User: A phenylalanine in a loop marks this site on the XisI protein from Herpetosiphon, with acidic and basic side chains nearby. How does a 94-residue minibinder meet it?

Target: MDSTPTYRMILQAVLTDYHTRTKDADPTLERQLILDPVHDHYMLMAVGWQGPRRIAHCLIHCDLKDGQVWIQTDSTEPGIAEQLVDQGIPKSAIVLAFLAPYKRPYSGFGVEHAA

Starting binder: MENFREQYGGLGPGETLTLPINAVDKDDDALNVGVASAEVDEDNRLTVTVRMRDYIKKKTYEVRVSSTSMDDLQRKIVEQANEKHGLTAEVPEQ

Here is the predicted structure of the unmutated complex.
């Protein structure tokens, strides 16, 4: 059974929900939701200026790859991994890609599938 | 001088802000760093609670700081994370 369409739907919903909850909270920042279901790259960016300070941050970056959700960047609270599990994605299908590969088996989440 | 009341005074329940802070623990495990809450008082003082989740050690570190300056706020977060929890936190160069 291919769970990728379900994971794609859940991932987009989780990022969209976070974007909705945060876009009006900081009028000096533009939150850009970037959803590419053709190549399975999903991002939320925050861009703008806080006085003289340039803000151009990737808040969330997730990829779908070989039936797994790869979390490349997660600057959220609660974390994206927890939100995906709450929505029904098993931990084994989530890779915490911000951790070095050799540490991932100890994270409680998945590791890259064998080719 | 920053005007936090204009910038963040309208935050509602479940709304927050972002800070560009990275952190690793003593074993160089990358942490998930997020702002759990943010509030501004009538004196233009922004108070934030920052949570740093460690998926290897299965724990979450928390700091709560306030300031009238974003630079000072971020410095306090880094200082408390490092001093209170033994982390290596920093604000990346932009």
């Amino acid at each position: 059974m291919d769970s990728t369409p379900t994971y794609r739907m859940i991932l987009q919903a989780v990022l969209t929900d976070y974007h909705t909850r945060t876009k009006d909270a900081d009028p000096t920042l533009e939150r850009q939701l970037i959803l590419d279901p053709v190549h399975d790259h999903y991002m939320l960016m925050a861009v703008g200026w806080q006085g003289p300070r340039r803000i151009a941050h990737c808040l969330i970056h997730c990829d779908l790859k070989d039936g797994q959700v790869w979390i490349q960047t997660d600057s959220t609270e609660p974390g994206i991994a927890e939100q995906l599990v709450d929505q029904g994605i098993p931990k084994s299908a989530i890779v915490l890609a911000f951790l070095a590969p050799y540490k991932r088996p100890y994270s409680g989440f998945g590791v890259e599938h064998a080719a | 001088m920053e005007n936090f009341r204009e910038q963040y005074g309208g935050l509602g329940p479940g709304e927050t802000l972002t800070l560009p802070i990275n952190a690793v623990d003593k074993d160089d495990d990358a942490l998930n760093v997020g702002v759990a809450s943010a509030e501004v008082d009538e004196d233009n003082r922004l108070t934030v609670t920052v949570r740093m989740r460690d998926y290897i050690k299965k724990k979450t570190y928390e700091v709560r700081v306030s300031s009238t300056s974003m630079d000072d706020l971020q410095r306090k977060i880094v200082e408390q994370a490092n001093e209170k929890h033994g982390l290596t936190a920093e604000v990346p160069e932009q």

Advisor: That residue is the target's Phe98, and the binder's Ala30 and Tyr55 lie against it. Other binder loops reach the target's Asp26, His57 and Lys103, while two strands face its acidic Asp74, Glu77 and Glu82. All structures here are computed, and every effect on binding is predicted from those models rather than measured.

User: Should I expect D29N, A30P and T49I to boost binding?

Advisor: No, expect no change, so the starting design remains the running best. In a binder loop, Asn29 replaces aspartate's salt bridge to the target's Lys103 with a hydrogen bond. Pro30 touches the target's Phe98 as alanine does, and strand position 49 makes no lasting contact either way.

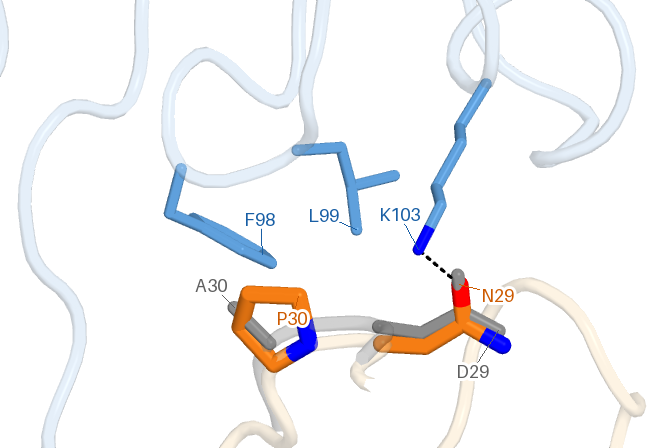
D29N and A30P near the target's Phe98 and Lys103, with old side chains gray, new ones orange and target residues blue. In every panel, a dashed line is a polar contact in that particular model; the text goes by what most predictions agree on, which may be fewer bonds.

User: True or false: Y55N makes this a weaker binder.

Advisor: True, it is predicted to be weaker. The binder's Tyr55 rests its ring on the target's Leu96, Phe98 and Phe109 and hydrogen-bonds to Glu82. Asparagine reaches only Leu96, and is probably too small and polar for this hydrophobic patch. Tyrosine stays.

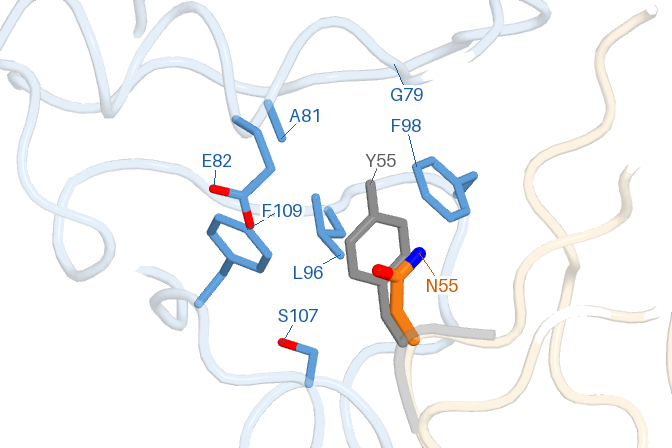
Y55N among the target's Glu82, Leu96, Phe98 and Phe109.

User: Where does the variant with L17M, D28W, D29T and D71E land relative to the running best?

Advisor: On par in the predictions, so it is not kept. The binder's Trp28 bonds to the target's Lys103 through its backbone, and Thr29 trades the salt bridge there for a hydrogen bond. On the binder's helix, Glu71 loses aspartate's salt bridge to the target's Arg53. Met17 finds no steady partner.

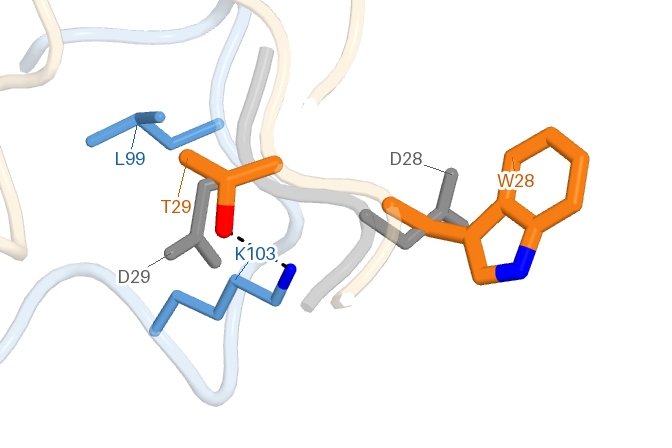
D29T and D28W beside the target's Leu99 and Lys103.

User: What do Q7Y, E15F, L19R and A30V do to the strength of the complex?

Advisor: They are predicted to strengthen it, and all four enter the running best. The binder's Tyr7 covers the target's Pro27 as well as Thr28, plausibly because a ring stacks well on proline. Arg19 gains contact with the target's His57, though it approaches the like-charged Arg53. Phe15 has no stable contact, and Val30 only grazes the target's Phe98. No single substitution can take the credit.

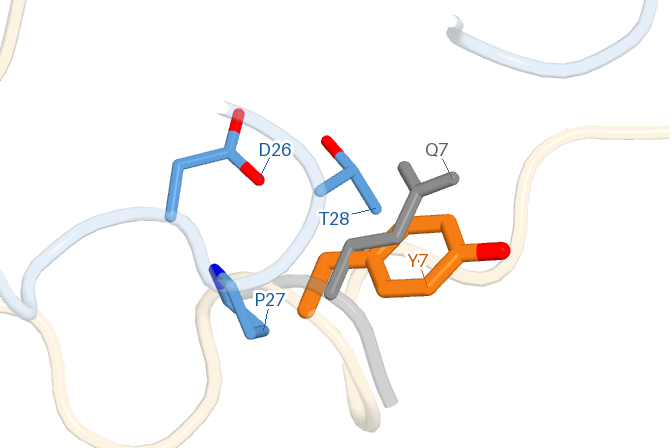
Q7Y by the target's Asp26, Pro27 and Thr28.

User: Predict the consequence of E2L, G14T and V30L for target engagement.

Advisor: Probably weaker engagement, and the variant is dropped. The binder's Leu2 gives up glutamate's salt bridge to the target's Arg53 and touches Thr28, which Tyr7 releases. Thr14 meets the target's Tyr18 and Arg21, and Leu30 reaches Phe98. These gains may not repay the lost charge pair and a lost backbone bond to the target's Lys103.

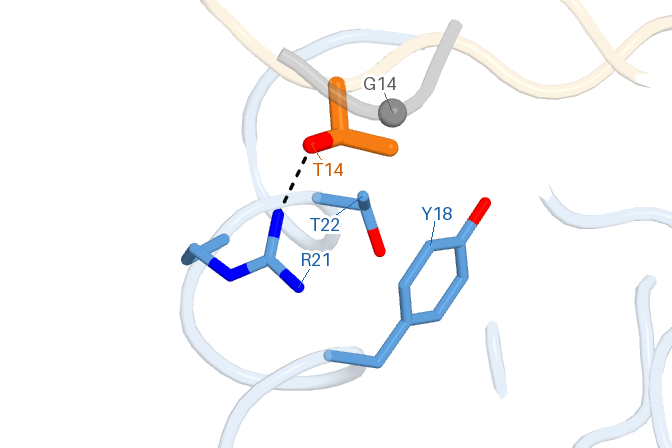
G14T near the target's Tyr18, Arg21 and Thr22.

User: Should I expect Y8H, P13Y and D28Y to boost binding?

Advisor: No, expect a steep decline, which rules them out. In the running best, the binder's Tyr8 hydrogen-bonds to the target's Asp26, Pro13 brushes Arg21, and the Asp28 backbone bonds to Lys103. The variant has no reliable modelled placement, so contacts cannot show which loop substitution is responsible.

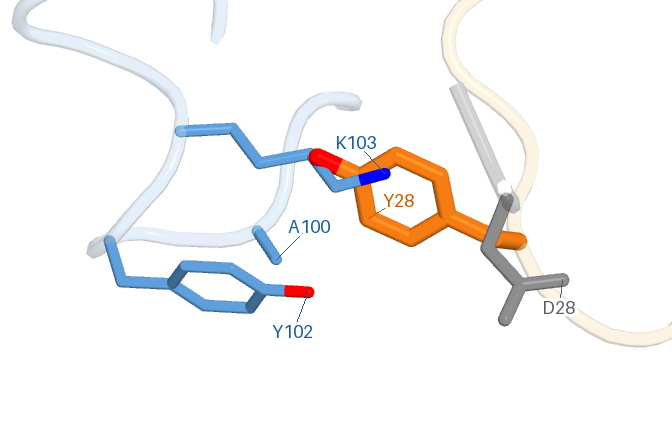
D28Y, overlaid on the earlier design's pose, near the target's Tyr102 and Lys103.

User: True or false: L11V, P13T, R19Y and D71E make this a weaker binder.

Advisor: False; predicted binding barely shifts, and the running best stands. The binder's Tyr19 replaces a like-charge encounter with a hydrogen bond to the target's Arg53, and touches Ile55. Glu71 loses its salt bridge to that same arginine, so the effects may cancel. Binder positions 11 and 13 hardly engage before or after.

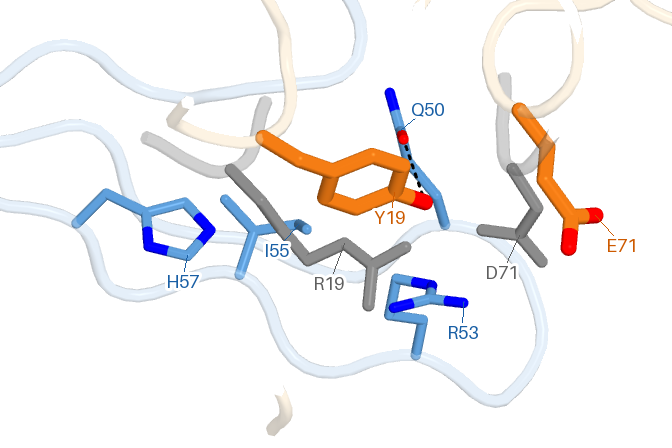
R19Y and D71E around the target's Arg53, Ile55 and His57.

User: Where does the variant with T16Q, P20Y and V33Q land?

Advisor: Below the running best in the predictions, so it is set aside. The binder's Thr16 hydrogen-bonds to the target's Tyr18 and sits against Leu59, and glutamine keeps neither contact. Tyr20 bonds to the target's Ser75 but abandons proline's contact with His57. Strand position 33 stays marginal. Larger side chains may fit this loop poorly.

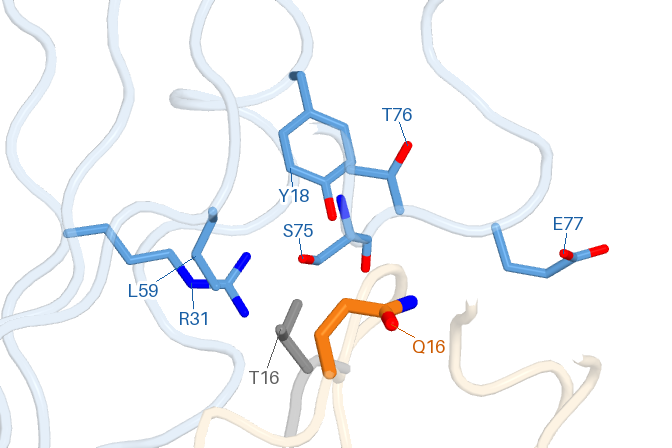
T16Q near the target's Tyr18, Arg31 and Leu59.

User: What do R19M, D29E and V35I do to the strength of the complex?

Advisor: They are predicted to weaken it and are not retained. The binder's Met19 avoids the charge repulsion but loses the target's His57. Glu29 still touches the target's Lys103 without a salt bridge, while Ile35, like valine, only skims Glu77. The binder's Thr16 and Thr18 also lose contacts, so the cost may be spread out.

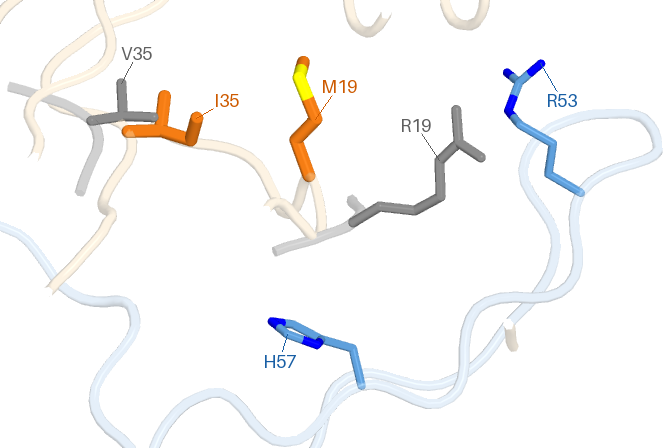
R19M and V35I, shown with the target's Arg53 and His57.

User: Predict the consequence of N32R for target engagement.

Advisor: Probably stronger engagement, and Arg32 joins the running best. On the binder's second strand, Asn32 offers one hydrogen bond to the target's Asp74. Arginine lies along Asp74 and Gly79, bonds to the Thr76 backbone, and forms salt bridges with Glu77 and Glu82. The binder's own Arg53 surrenders those two bridges, suggesting that position 32 serves this acidic patch better.

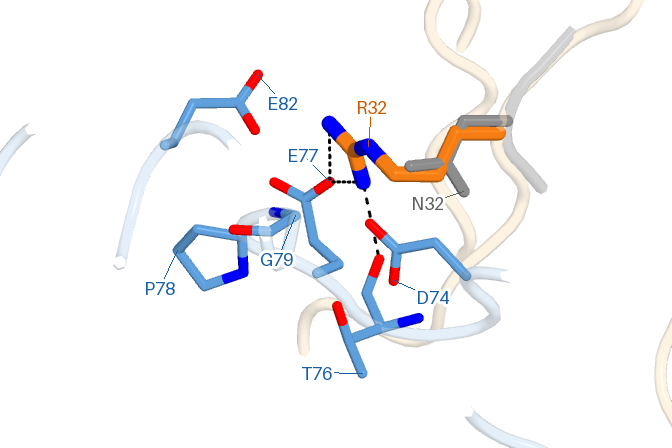
N32R among the target's Asp74, Thr76, Glu77 and Glu82.

User: Should I expect E2S, T18H and R51K to boost binding?

Advisor: Yes, a boost is likely, and all three are carried forward. The binder's Thr18 touches the target's Gln50, whereas His18 also meets Leu29 and Ile55 and hydrogen-bonds to Asp26 and Thr28. A polar ring suits such mixed surroundings. The binder's Tyr7 gains a bond to Asp26 too. Lys51 touches the target's Glu77 without arginine's salt bridge, and Ser2 barely engages. Histidine looks the likeliest contributor, though this variant cannot isolate it.

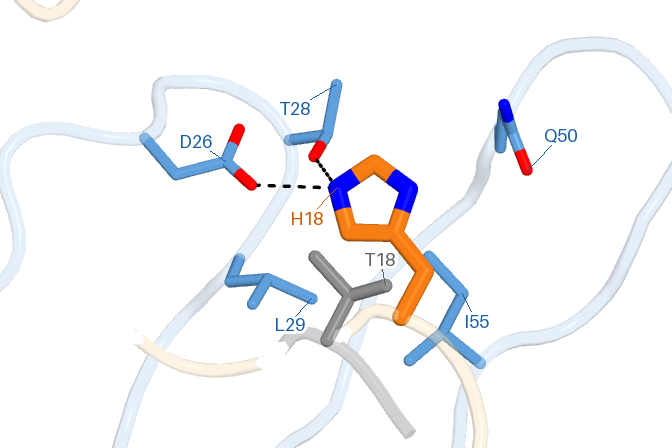
T18H amid the target's Asp26, Thr28, Leu29, Gln50 and Ile55.

User: True or false: R32N makes this a weaker binder.

Advisor: True, predicted binding weakens, so arginine stays. The binder's Asn32 contacts only the target's Asp74. The binder's Arg53 recovers its bridges to the target's Glu77 and Glu82, yet that does not compensate. The result supports a need for reach and positive charge at position 32 itself.

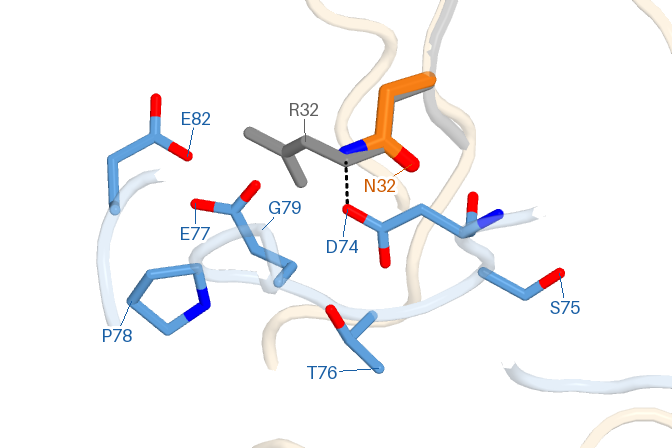
R32N facing the target's Asp74, Glu77 and Glu82.

User: Where does the variant with D29N, G34I and K51M land?

Advisor: Far below the running best in the predictions, and it is discarded. The binder's Asn29 again swaps a salt bridge for a hydrogen bond to the target's Lys103. Ile34 presses on the target's Glu77, while Met51 loses lysine's contact with it. Putting hydrophobic bulk beside that carboxylate while removing a positive charge may be costly. The binder's Tyr7 also leaves the target's Ala25 and Asp26.

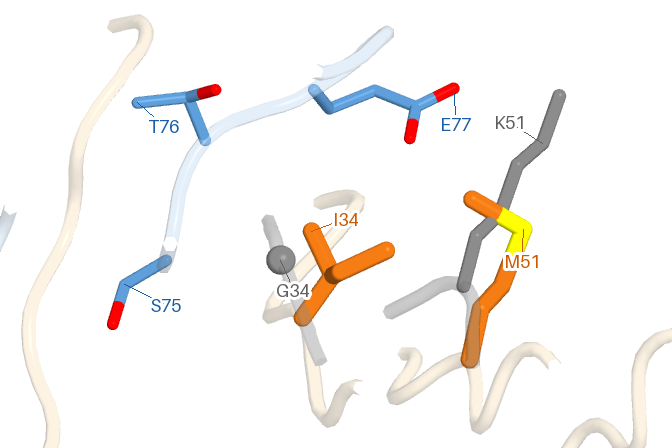
G34I and K51M near the target's Ser75, Thr76 and Glu77.

User: What do F15N, R19W and P20L do to the strength of the complex?

Advisor: They are predicted to weaken it, leaving the running best unchanged. The binder's Trp19 removes the like charge near the target's Arg53 but makes only glancing contact, as does Asn15 with the target's Tyr18. Leu20 loosens proline's hold on the target's His57. Losing proline's rigidity might reshape the loop.

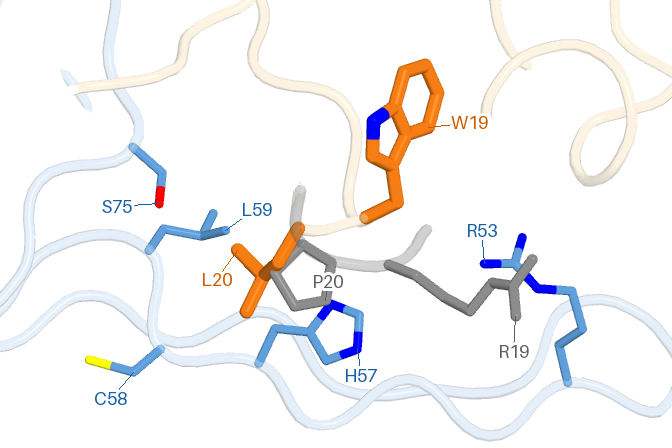
R19W and P20L beside the target's Arg53, His57 and Ser75.

User: Predict the consequence of Y7V, R32H and D71Y for target engagement.

Advisor: Probably weaker engagement, so none is adopted. The binder's Val7 keeps the target's Pro27 but loses Ala25 and Asp26. His32 retains the target's Asp74 and Thr76 but, being shorter and mostly neutral, bridges neither glutamate. Tyr71 touches the target's Arg53 without a salt bridge. Any of these losses could contribute.

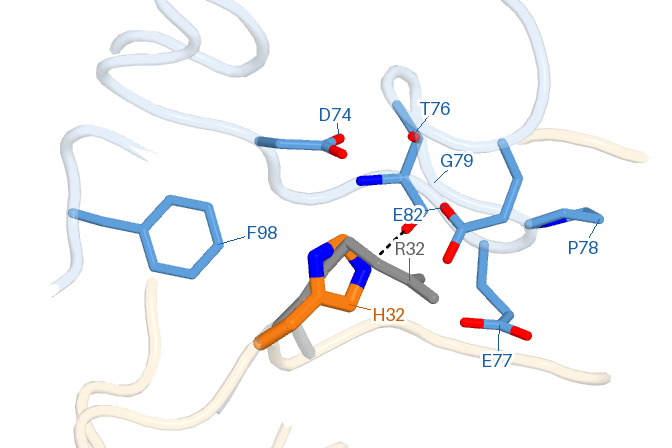
R32H near the target's Asp74, Thr76, Glu77 and Glu82.

User: Should I expect D29N alone to boost binding?

Advisor: No, expect no change, and aspartate is retained. The binder's Asn29 still lies against the target's Lys103, and a hydrogen bond apparently serves as well as the salt bridge. This points to G34I, K51M or the combination as the source of the earlier large predicted drop.

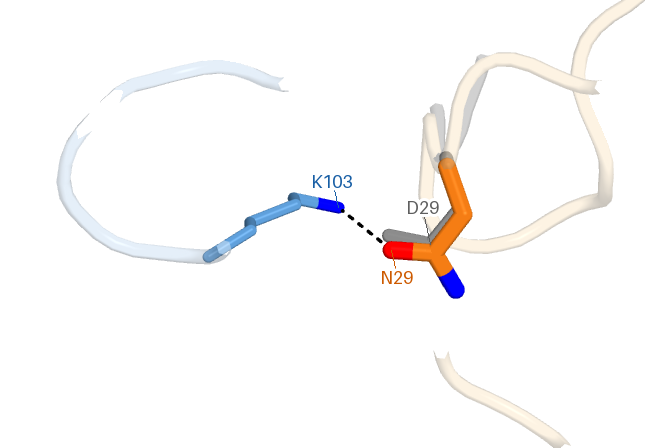
D29N next to the target's Lys103.

User: True or false: H18Q makes this a weaker binder.

Advisor: True, it is predicted to be weaker, and histidine stays. The binder's Gln18 keeps only the target's Leu29, losing the bonds to Asp26 and Thr28 and the contacts with Gln50 and Ile55. The binder's Leu17 also loses its backbone bond to the target's His57. Glutamine is polar too, so the ring's shape probably matters.

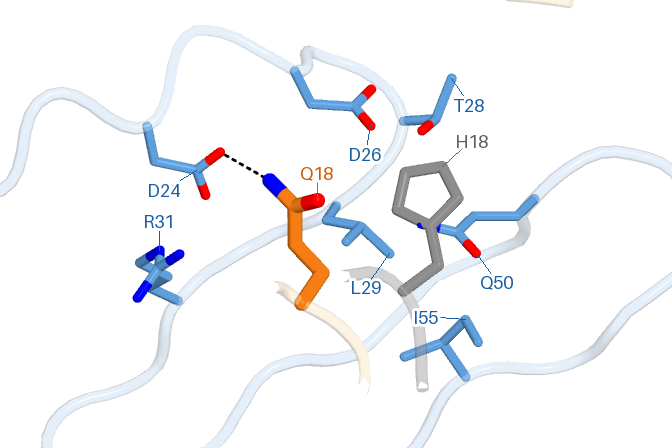
H18Q among the target's Asp26, Thr28, Leu29, Gln50 and Ile55.

User: Where does the variant with P20G, D28L, Y55F and Q94L land?

Advisor: Below the running best in the predictions, so it is not taken up. The binder's Phe55 preserves the hydrophobic contacts but lacks the hydroxyl that bonds to the target's Glu82. Gly20 scarcely reaches the target's His57, and Leu94 trades a bond to the Arg54 backbone for packing. Leu28 keeps its backbone bond to the target's Lys103. The individual costs cannot be separated.

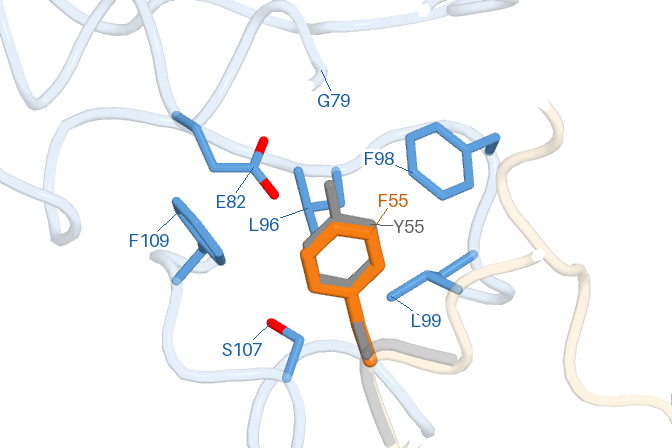
Y55F among the target's Glu82, Leu96, Phe98 and Phe109.

User: Which design is best overall, and what does this target want?

Advisor: The best carries E2S, Q7Y, E15F, T18H, L19R, A30V, N32R and R51K. It is predicted to bind far better than the start, with a confidently modelled interface.

Final binder: MSNFREYYGGLGPGFTLHRPINAVDKDDDVLRVGVASAEVDEDNRLTVTVKMRDYIKKKTYEVRVSSTSMDDLQRKIVEQANEKHGLTAEVPEQ

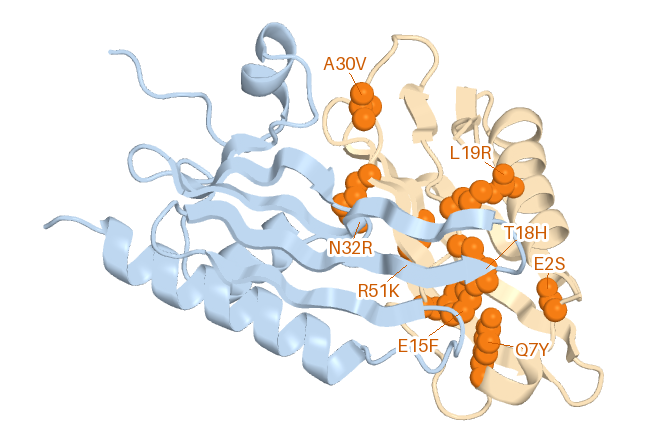
The whole final complex, with the target pale blue, the binder pale orange and side chains that differ from the start as orange spheres.

The predictions favor three binder anchors, each supported by a single substitution. Position 32 wants arginine, long and positive, for the target's Glu77 and Glu82. Position 18 wants histidine's polar ring between the target's Asp26, Thr28, Leu29 and Ile55. Position 55 wants tyrosine, with its ring on the target's Leu96, Phe98 and Phe109 and its hydroxyl toward Glu82.

Grouped substitutions give softer support to the binder's Tyr7 over the target's Asp26 and Pro27, and Pro20 against His57. Binder position 29 accepts aspartate or asparagine beside the target's Lys103. The predictions argue against shrinking the anchors and, less certainly, against replacing Pro20 or turning binder positions 34 and 51 hydrophobic beside the target's Glu77.